A protein surface that mixes lysines and acidic groups with a tryptophan, aliphatic side chains and accessible strand backbone poses a compound problem: a partner has to accommodate charge, shape and hydrogen-bond geometry all at once. Such a site on a bacterial DUF6265 domain-containing protein was the target for a nanobody. All structures and binding effects described here were predicted by computation, and none was measured.

The target sequence: MKNLLIPFLFVLCLQANAQENKPTIDDLNFLRGYWVGDGFGGVSEEVWMPASLGRMNGIYKHMKDDQTTFMEFMDIFTVNDTIRLRLKHFNPDMTGWEEKDKYVTFTLQSVEPNKAIFKGLIYELVDPNYLKVSLKLKQKDGSVNTEVFNFRRKTL

The starting nanobody: QVQLQESGGGLVQAGGSLRLSCAASGRGFLPPLMGWYRQAPGKERELVATILFSGYPEYADSVRGRFTIARDNAKNTVYLQMNSLNPEDTAVYYCNANAHHLRDGILYNYWGQGTQVTVSS

Backbone model:
Amino acid sequence: MKNLLIPFLFVLCLQANAQENKPTIDDLNFLRGYWVGDGFGGVSEEVWMPASLGRMNGIYKHMKDDQTTFMEFMDIFTVNDTIRLRLKHFNPDMTGWEEKDKYVTFTLQSVEPNKAIFKGLIYELVDPNYLKVSLKLKQKDGSVNTEVFNFRRKTL
Amino acid sequence: QVQLQESGGGLVQAGGSLRLSCAASGRGFLPPLMGWYRQAPGKERELVATILFSGYPEYADSVRGRFTIARDNAKNTVYLQMNSLNPEDTAVYYCNANAHHLRDGILYNYWGQGTQVTVSS
């Protein structure tokens, strides 16, 4: 009698653990806030709203020589059980770069506490006030260079 | 796959002008940054100018005021107008693009084959 209960309990624990390991948009709430840093030889600002209704939205602004050079609207969402970050680029006058139904899209590969690994894009909260963002640049020969944004949290 | 095709190089006398062109071709990509690099014999490849999709340009100090970079986003083509050329501008000029393939988000770095610019005294 006791041996029949152990196999059933083991199967139940495995199923529960598999369900608990799925990433959710709420796992990305460490991105929330206002961030100022570097990147592309200039100054970067990034803002993330809290997760709401299964979605997380952000804005990025790049500046150099006291000018805005471009901006991004960013959207983290779920489709077919896959979390994606998509964005569109804009000129300072709000003219868009991408066509109406086109986006730059990054697929989430894994999440850890304070770290989200998208394909080609990594967000890591190194400490409560330091967000490190890594963007992969792939060469024709398969080698990878990395652009690193060192963001400091700022008060709005 | 993105391909970069340079044109417009050649031989010119000091004080003259040349206009380089580079067309980027391929499907499903967007090049946030395009530009020109150059390499003289026995020297390292150096930045000449870059231009963002927004039209924001950057220049190396050695060419500022003499060279003008521009882009035509409808054609994915970048231009380098080179004025007041001197013998120190003699080099192979390479087109460069950093581009997203829109479906995977990865930023790729592409180079052209190069075009020779020779400035005679």
């Amino acid at each position: 009698m006791k041996n029949l209960l152990i196999p059933f309990l083991f199967v139940l624990c495995l199923q529960a653990n598999a369900q608990e390991n799925k990433p959710t948009i709420d796992d990305l709430n460490f991105l929330r806030g206002y961030w100022v840093g570097d990147g592309f030889g200039g100054v970067s600002e990034e803002v993330w709203m809290p997760a709401s209704l299964g979605r997380m939205n952000g804005i990025y602004k790049h500046m150099k020589d006291d000018q805005t050079t471009f901006m991004e609207f960013m959207d983290i969402f779920t489709v077919n059980d896959t979390i994606r970050l998509r964005l569109k680029h804009f000129n300072p006058d709000m003219t868009g770069w991408e066509e109406k139904d086109k986006y730059v899209t990054f697929t989430l590969q894994s999440v850890e506490p304070n770290k989200a690994i998208f394909k080609g894009l990594i967000y890591e909260l190194v400490d409560p006030n330091y967000l490190k963002v890594s963007l992969k640049l792939k060469q024709k020969d398969g080698s990878v260079n990395t652009e690193v944004f060192n963001f400091r949290r700022k008060t709005l | 796959q993105v391909q970069l095709q340079e044109s417009g190089g050649g031989l010119v006398q000091a004080g003259g002008s040349l206009r380089l062109s580079c067309a980027a071709s391929g499907r499903g990509f967007l090049p946030p940054l395009m530009g020109w690099y150059r390499q003289a014999p026995g020297k390292e490849r150096e930045l000449v100018a870059t231009i963002l999709f927004s039209g924001y340009p950057e220049y190396a100090d050695s060419v500022r005021g003499r060279f003008t970079i521009a882009r035509d986003n409808a054609k994915n083509t970048v231009y380098l107008q080179m004025n007041s050329l001197n013998p120190e501008d003699t080099a192979v000029y390479y087109c460069n693009a950093n581009a997203h393939h829109l479906r995977d988000g990865i930023l790729y770095n592409y180079w052209g084959q190069g075009t020779q610019v020779t400035v005679s005294s």

Numbering runs sequentially along each chain, without an antibody scheme. At the start, the binder's CDR1 lay against target W97 and E98, while CDR2 reached W97 and the stretch from K64 to T69. CDR3 made backbone hydrogen bonds with target T105 and K138. A script chose the replacements, making each mutant from the running best.

The mutant with I to D at position 106 was predicted to be a far weaker hit than the starting design, which remained the running best. In CDR3, I106 had rested against target K119; with aspartate, the binder could not be placed reliably. A carboxylate might seem a natural partner for lysine, but much of a lysine side chain is hydrocarbon, and nonpolar contact with that stem may have been what mattered.

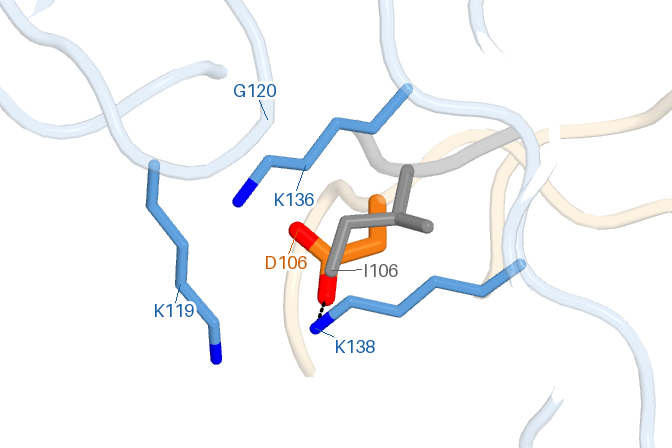
I to D at position 106 is shown near target K119, K136 and K138, with the old side chain gray, the new one orange and target residues blue. In every panel, a dashed line is a polar contact in that particular model; a bond that most other predictions lack is treated as absent in the text.

The mutant combining F to Y at position 53, N to I at position 98 and R to E at position 103 was a far stronger binder in the model, and became the running best. In CDR2, Y53 kept the contact with target W97. In CDR3, I98 settled against target L137, which asparagine had only grazed. R103 had scarcely reached target T105, whereas E103 formed a salt bridge with target K102 and hydrogen bonds to the backbone of Y103 and T105. Binder L102 lost its contact with K102. Better nonpolar packing and charge pairing were both plausible causes, but their shares could not be separated.

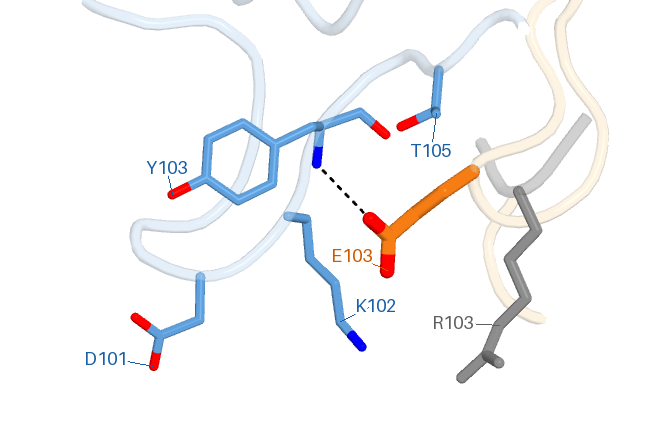
R to E at position 103 is shown with target D101, K102, Y103 and T105.

Together, Y to H at position 53, E to K at position 58 and N to A at position 109 greatly decreased predicted affinity, and were discarded. H53 still met target W97 and hydrogen-bonded to it and to N91. In CDR2, however, the salt bridge from E58 to target K64 gave way to two neighboring positive charges. In CDR3, A109 kept the backbone bond to target K138 but lost L137 and Q139, and binder E103 also shed contacts. Repulsion and lost side-chain interactions may both have contributed.

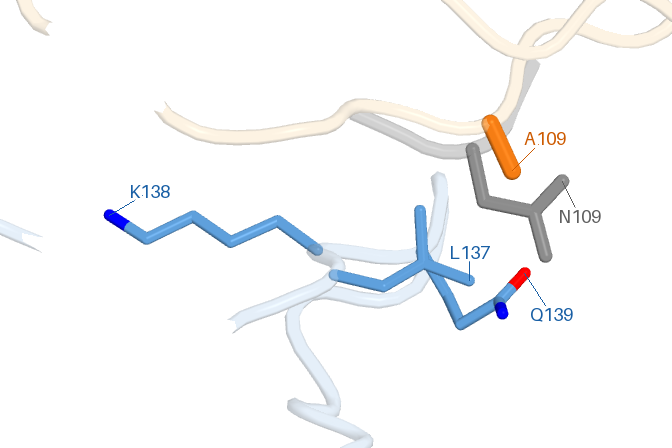
N to A at position 109 is shown with target L137, K138 and Q139.

With P to F at position 31, Y to F at position 56 and L to Y at position 102, the binder was expected to bind more avidly than the running best, and all three were carried forward. Neither residue at CDR1 position 31 made lasting contact. In CDR2, F56 gave up the tyrosine's hydrogen bonds to target K64 and D65 but stayed against K64, Q67 and T69. In CDR3, Y102 reached target E98 and K102, where leucine had lacked a steady partner, although binder E103 lost some contacts. The hydroxyl at position 56 thus appeared dispensable in this combination.

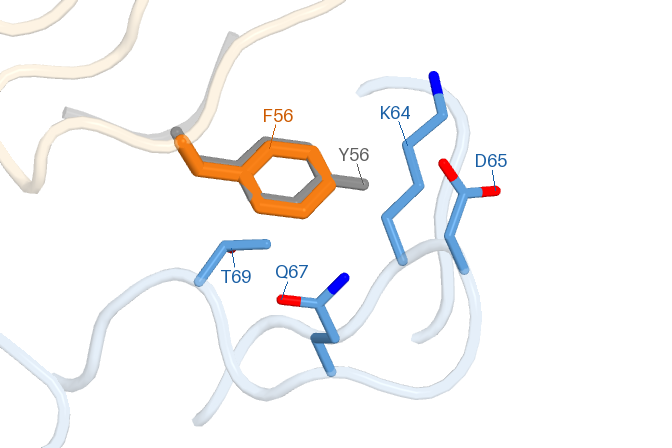
Y to F at position 56 is shown with target K64, D65, Q67 and T69.

The single replacement H to Q at position 100 was computed to be favorable, and joined the running best. Both side chains lay against target V104, so the local contact did not explain the gain. Elsewhere, binder Y53 acquired a hydrogen bond to the backbone of target W97, binder Y102 a backbone bond with target T105, and binder I106 a contact with target K138, while binder L30 left target E98. The more flexible glutamine may have let the loops seat better.

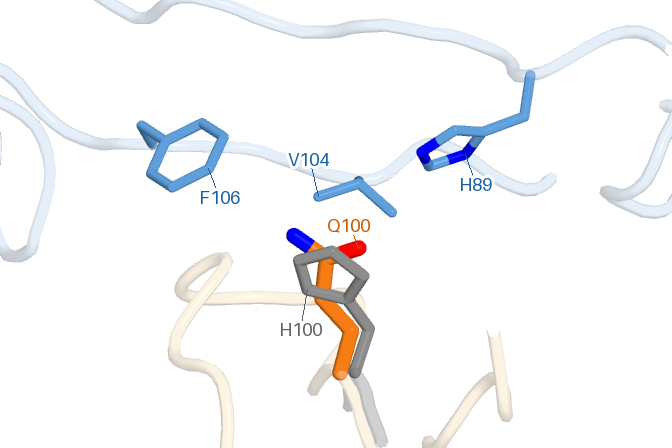
H to Q at position 100 is shown with target H89, V104 and F106.

For the mutant with Y to E at position 108, the modelled interface bound about as well as before, and tyrosine was retained. This CDR3 residue lay along target K138 in either form, and glutamate added a salt bridge. An ion pair must repay the cost of stripping water from both charges, which may be why it brought no clear benefit.

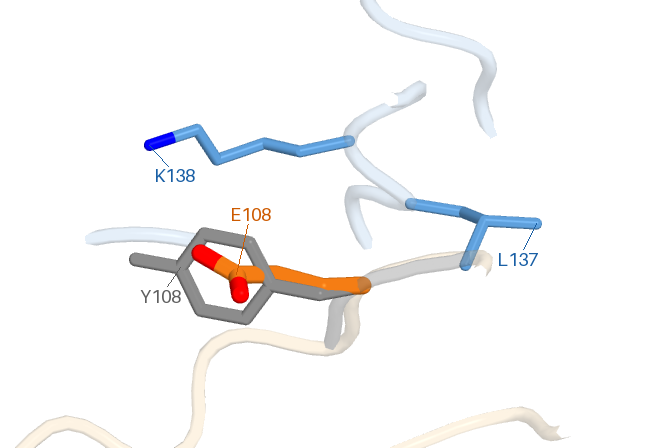
Y to E at position 108 is shown with target L137 and K138.

The mutant with Y to L at position 102 was predicted to be a hit comparable to the running best, which kept Y102. Leucine exchanged the ring's contacts with target E98 and K102 for contacts with Y103 and V104, preserving the backbone bond to T105. Either arrangement apparently served, which cautioned against crediting the earlier three-residue gain to tyrosine alone.

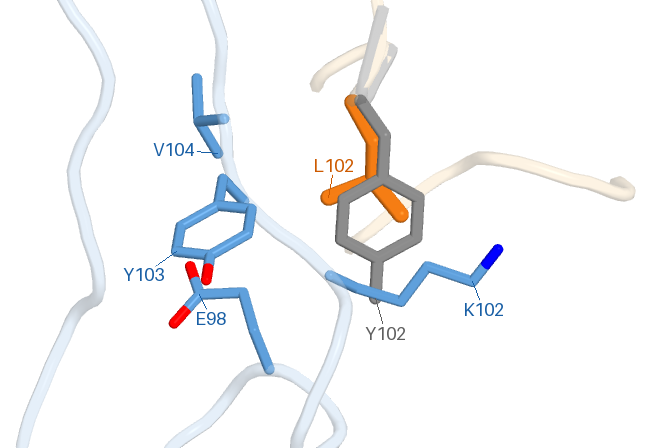
Y to L at position 102 is shown with target E98, K102, Y103 and V104.

As a variant of the running best, the mutant with Y to N at position 53, F to Y at position 56 and Q to Y at position 100 was a far weaker predicted binder, and was set aside. N53 still touched target W97 but lost the hydrogen bond to its backbone. Y56 regained hydrogen bonds to target K64 and D65, and Y100 reached target H89 as well as V104. These additions evidently did not compensate. Losing the ring beside W97 was one possible cause, though no replacement was isolated.

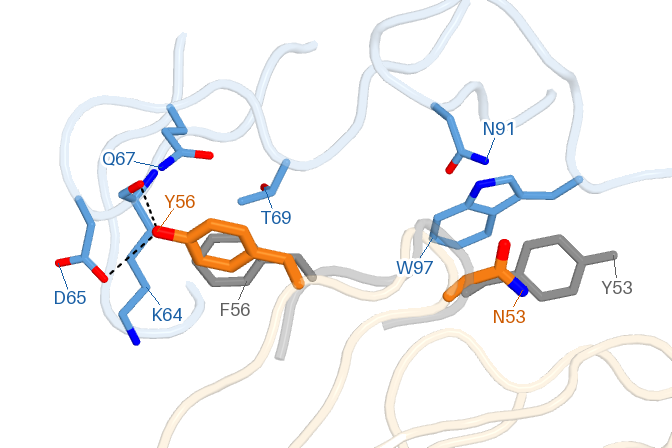
F to Y at position 56 and Y to N at position 53 are shown with target K64, D65, Q67, T69, N91 and W97.

The combination of F to L at position 56, E to L at position 103 and D to E at position 104 decreased computed affinity, and was not kept. L56 held target Q67 and T69 but no longer reached K64 or D65, and binder S54 lost its bond to the T69 backbone. Binder position 103, by now only brushing target T105, did the same as leucine. E104 turned glancing contacts into a salt bridge with target K119 and a backbone bond with T105. The losses in CDR2 may have outweighed these gains in CDR3.

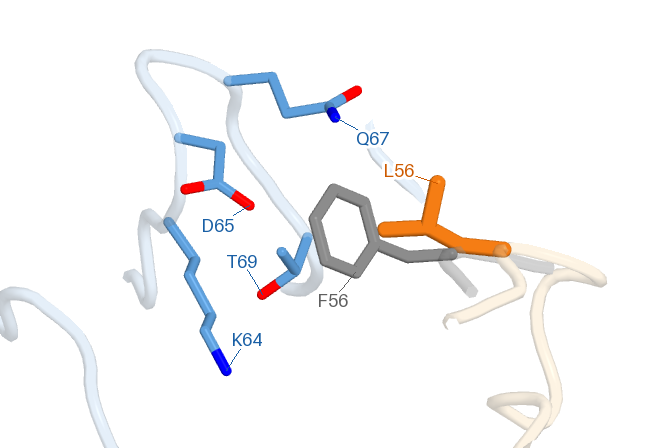
F to L at position 56 is shown with target K64, D65, Q67 and T69.

The mutant with L to A at position 30, S to R at position 54 and Y to F at position 102 was expected to bind far less avidly than the running best, and was dropped. No dependable bound arrangement emerged. Previously, L30 had touched target W97, S54 had bonded to the backbone of target T69, and Y102 had met target E98 and K102. Since position 102 had tolerated leucine, suspicion fell more naturally on the shortened side chain at 30 or the long cation at 54.

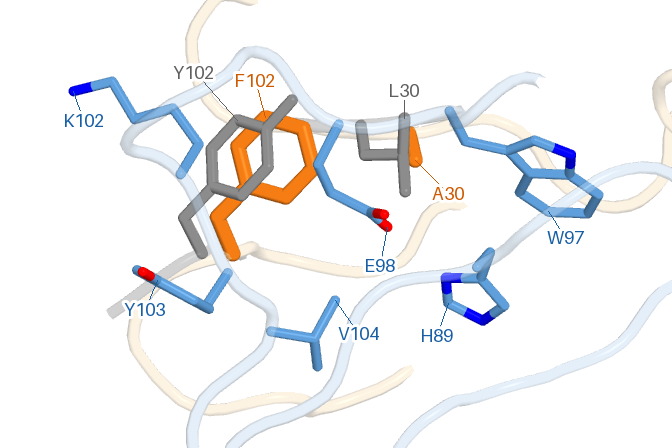
Y to F at position 102 and L to A at position 30 are shown with target H89, W97, E98 and K102.

Taken together, S to L at position 54, Q to Y at position 100 and L to S at position 107 were predicted to be strongly unfavorable, and the running best stood. The geometry of the complex became uncertain, leaving only the old contacts as a guide. Leucine lacked the serine hydroxyl suited to the target T69 backbone, tyrosine added bulk near target V104, and serine removed the CDR3 hydrocarbon that had covered target L135 and L137. Any of these could have contributed.

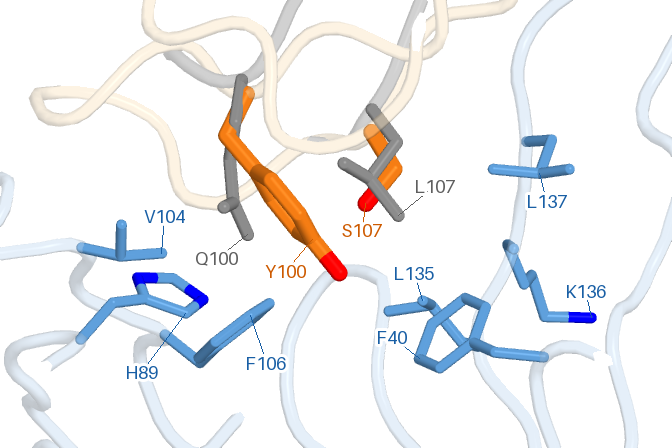
L to S at position 107 and Q to Y at position 100 are shown with target H89, V104, F106, L135 and L137.

With N to S at position 109, the interface bound much the same in the model, and asparagine stayed. Serine preserved the backbone bond with target K138, the contact with L137 and a hydrogen bond to Q139, giving up only the packing against Q139. A smaller polar side chain therefore seemed sufficient.

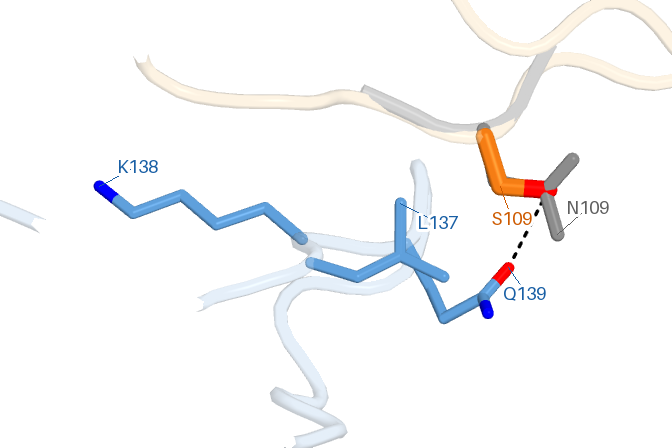
N to S at position 109 is shown with target L137, K138 and Q139.

The replacement P to A at position 32 left predicted affinity essentially unaltered, and was not adopted. In CDR1, both residues merely skimmed target W97, and a few contacts shifted elsewhere. The conformational restraint of proline was apparently not needed here.

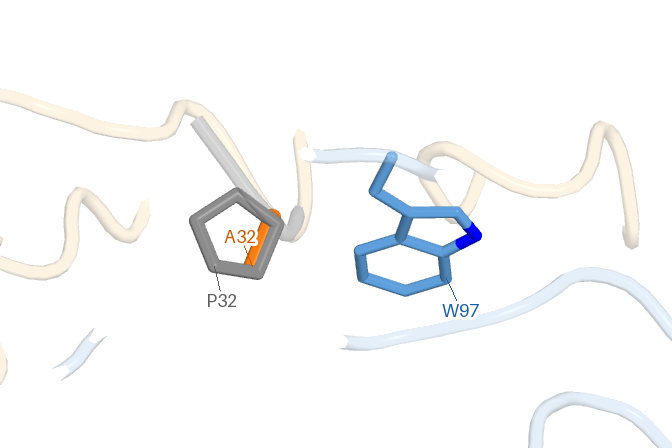
P to A at position 32 is shown with target W97.

The mutant with F to Y at position 56, Q to H at position 100 and H to D at position 101 was computed to be a far weaker hit, and was rejected. Y56 hydrogen-bonded to target D65 but no longer lay against K64. H100 remained on target V104, while D101 lost histidine's faint contact with that residue. Undoing the favorable glutamine probably accounted for part of the decline, and the contact between binder I106 and target K138, which had arrived with it, disappeared again.

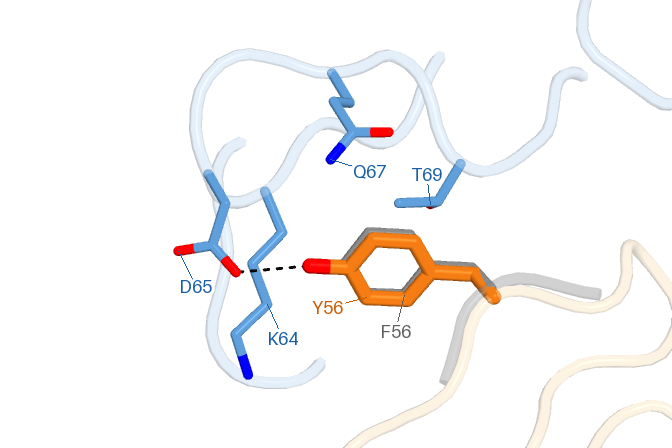
F to Y at position 56 is shown with target K64, D65, Q67 and T69.

The mutant carrying S to T at position 54, D to E at position 104 and G to Y at position 105 was modelled as a far weaker binder, and went no further. It had no trustworthy placement on the target. S54 and G105 had both bonded to target backbone, at T69 and T105 respectively, whereas D104 had made only marginal contact. Close approaches to backbone can leave little room for an extra methyl group or a ring, so crowding was a reasonable but untested explanation.

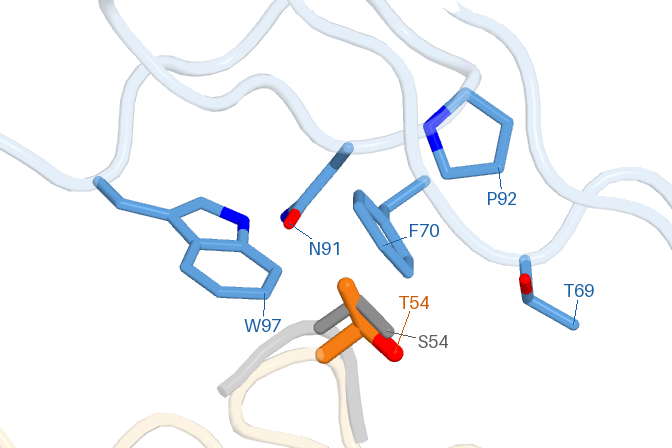
S to T at position 54 is shown with target T69, F70, N91, P92 and W97.

On its own, L to D at position 30 decreased predicted affinity, so leucine remained. L30 had rested on target W97; aspartate instead lay against E98, bringing two negative charges together. Binder Y53 lost its bond to the W97 backbone, and binder Y102 its contact with E98. Trading nonpolar contact for repulsion probably unsettled this part of the interface.

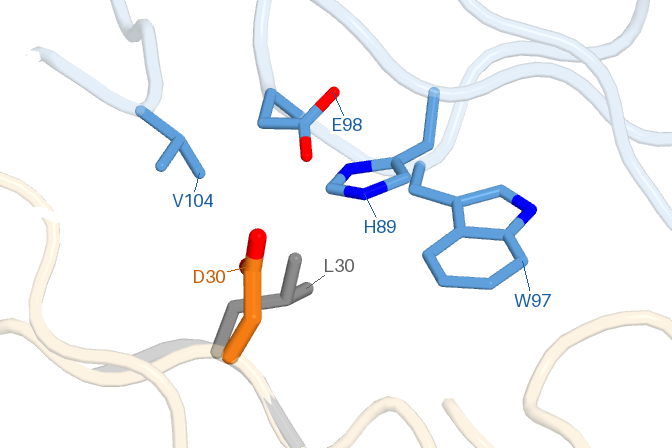
L to D at position 30 is shown with target H89, W97, E98 and V104.

The best design overall was the one completed by H to Q at position 100. It differed from the start in carrying F31, Y53, F56, I98, Q100, Y102 and E103, and was predicted to bind far better, with a confidently modelled interface.

Its sequence: QVQLQESGGGLVQAGGSLRLSCAASGRGFLFPLMGWYRQAPGKERELVATILYSGFPEYADSVRGRFTIARDNAKNTVYLQMNSLNPEDTAVYYCNAIAQHYEDGILYNYWGQGTQVTVSS

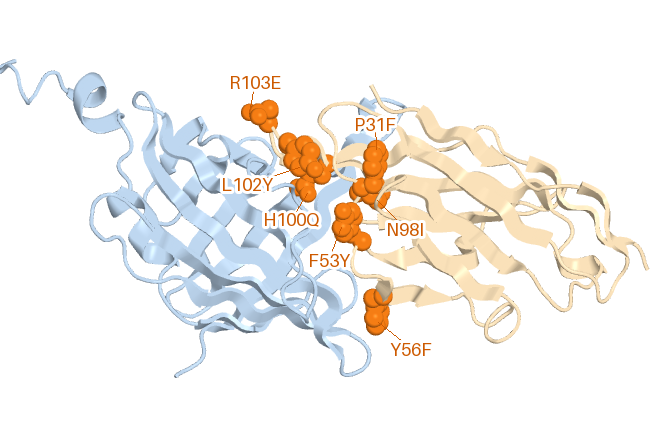
The whole final complex is shown with the target pale blue, the binder pale orange and side chains that differ from the start as orange spheres.

For this target, the predictions favored nonpolar contact arranged around backbone hydrogen bonds. Single replacements gave the clearest guidance: isoleucine over aspartate at binder position 106 beside target K119, leucine over aspartate at 30 beside target W97, and glutamine over histidine at 100 beside target V104. Combined replacements pointed, less certainly, to binder Y53 on target W97, binder F56 across target K64 to T69, binder E58 opposite target K64, and aliphatic binder residues at 98 and 107 against target L137. They also favored keeping binder S54 and G105 small where they met target backbone.

There was latitude at binder positions 32, 102, 108 and 109, where the neutral replacements preserved each residue's backbone bonds to the target, if it had any. The predictions argued against acids at 30 and 106, against like charges facing target E98 or K64, and against assuming that an added salt bridge or hydrogen bond would by itself improve binding.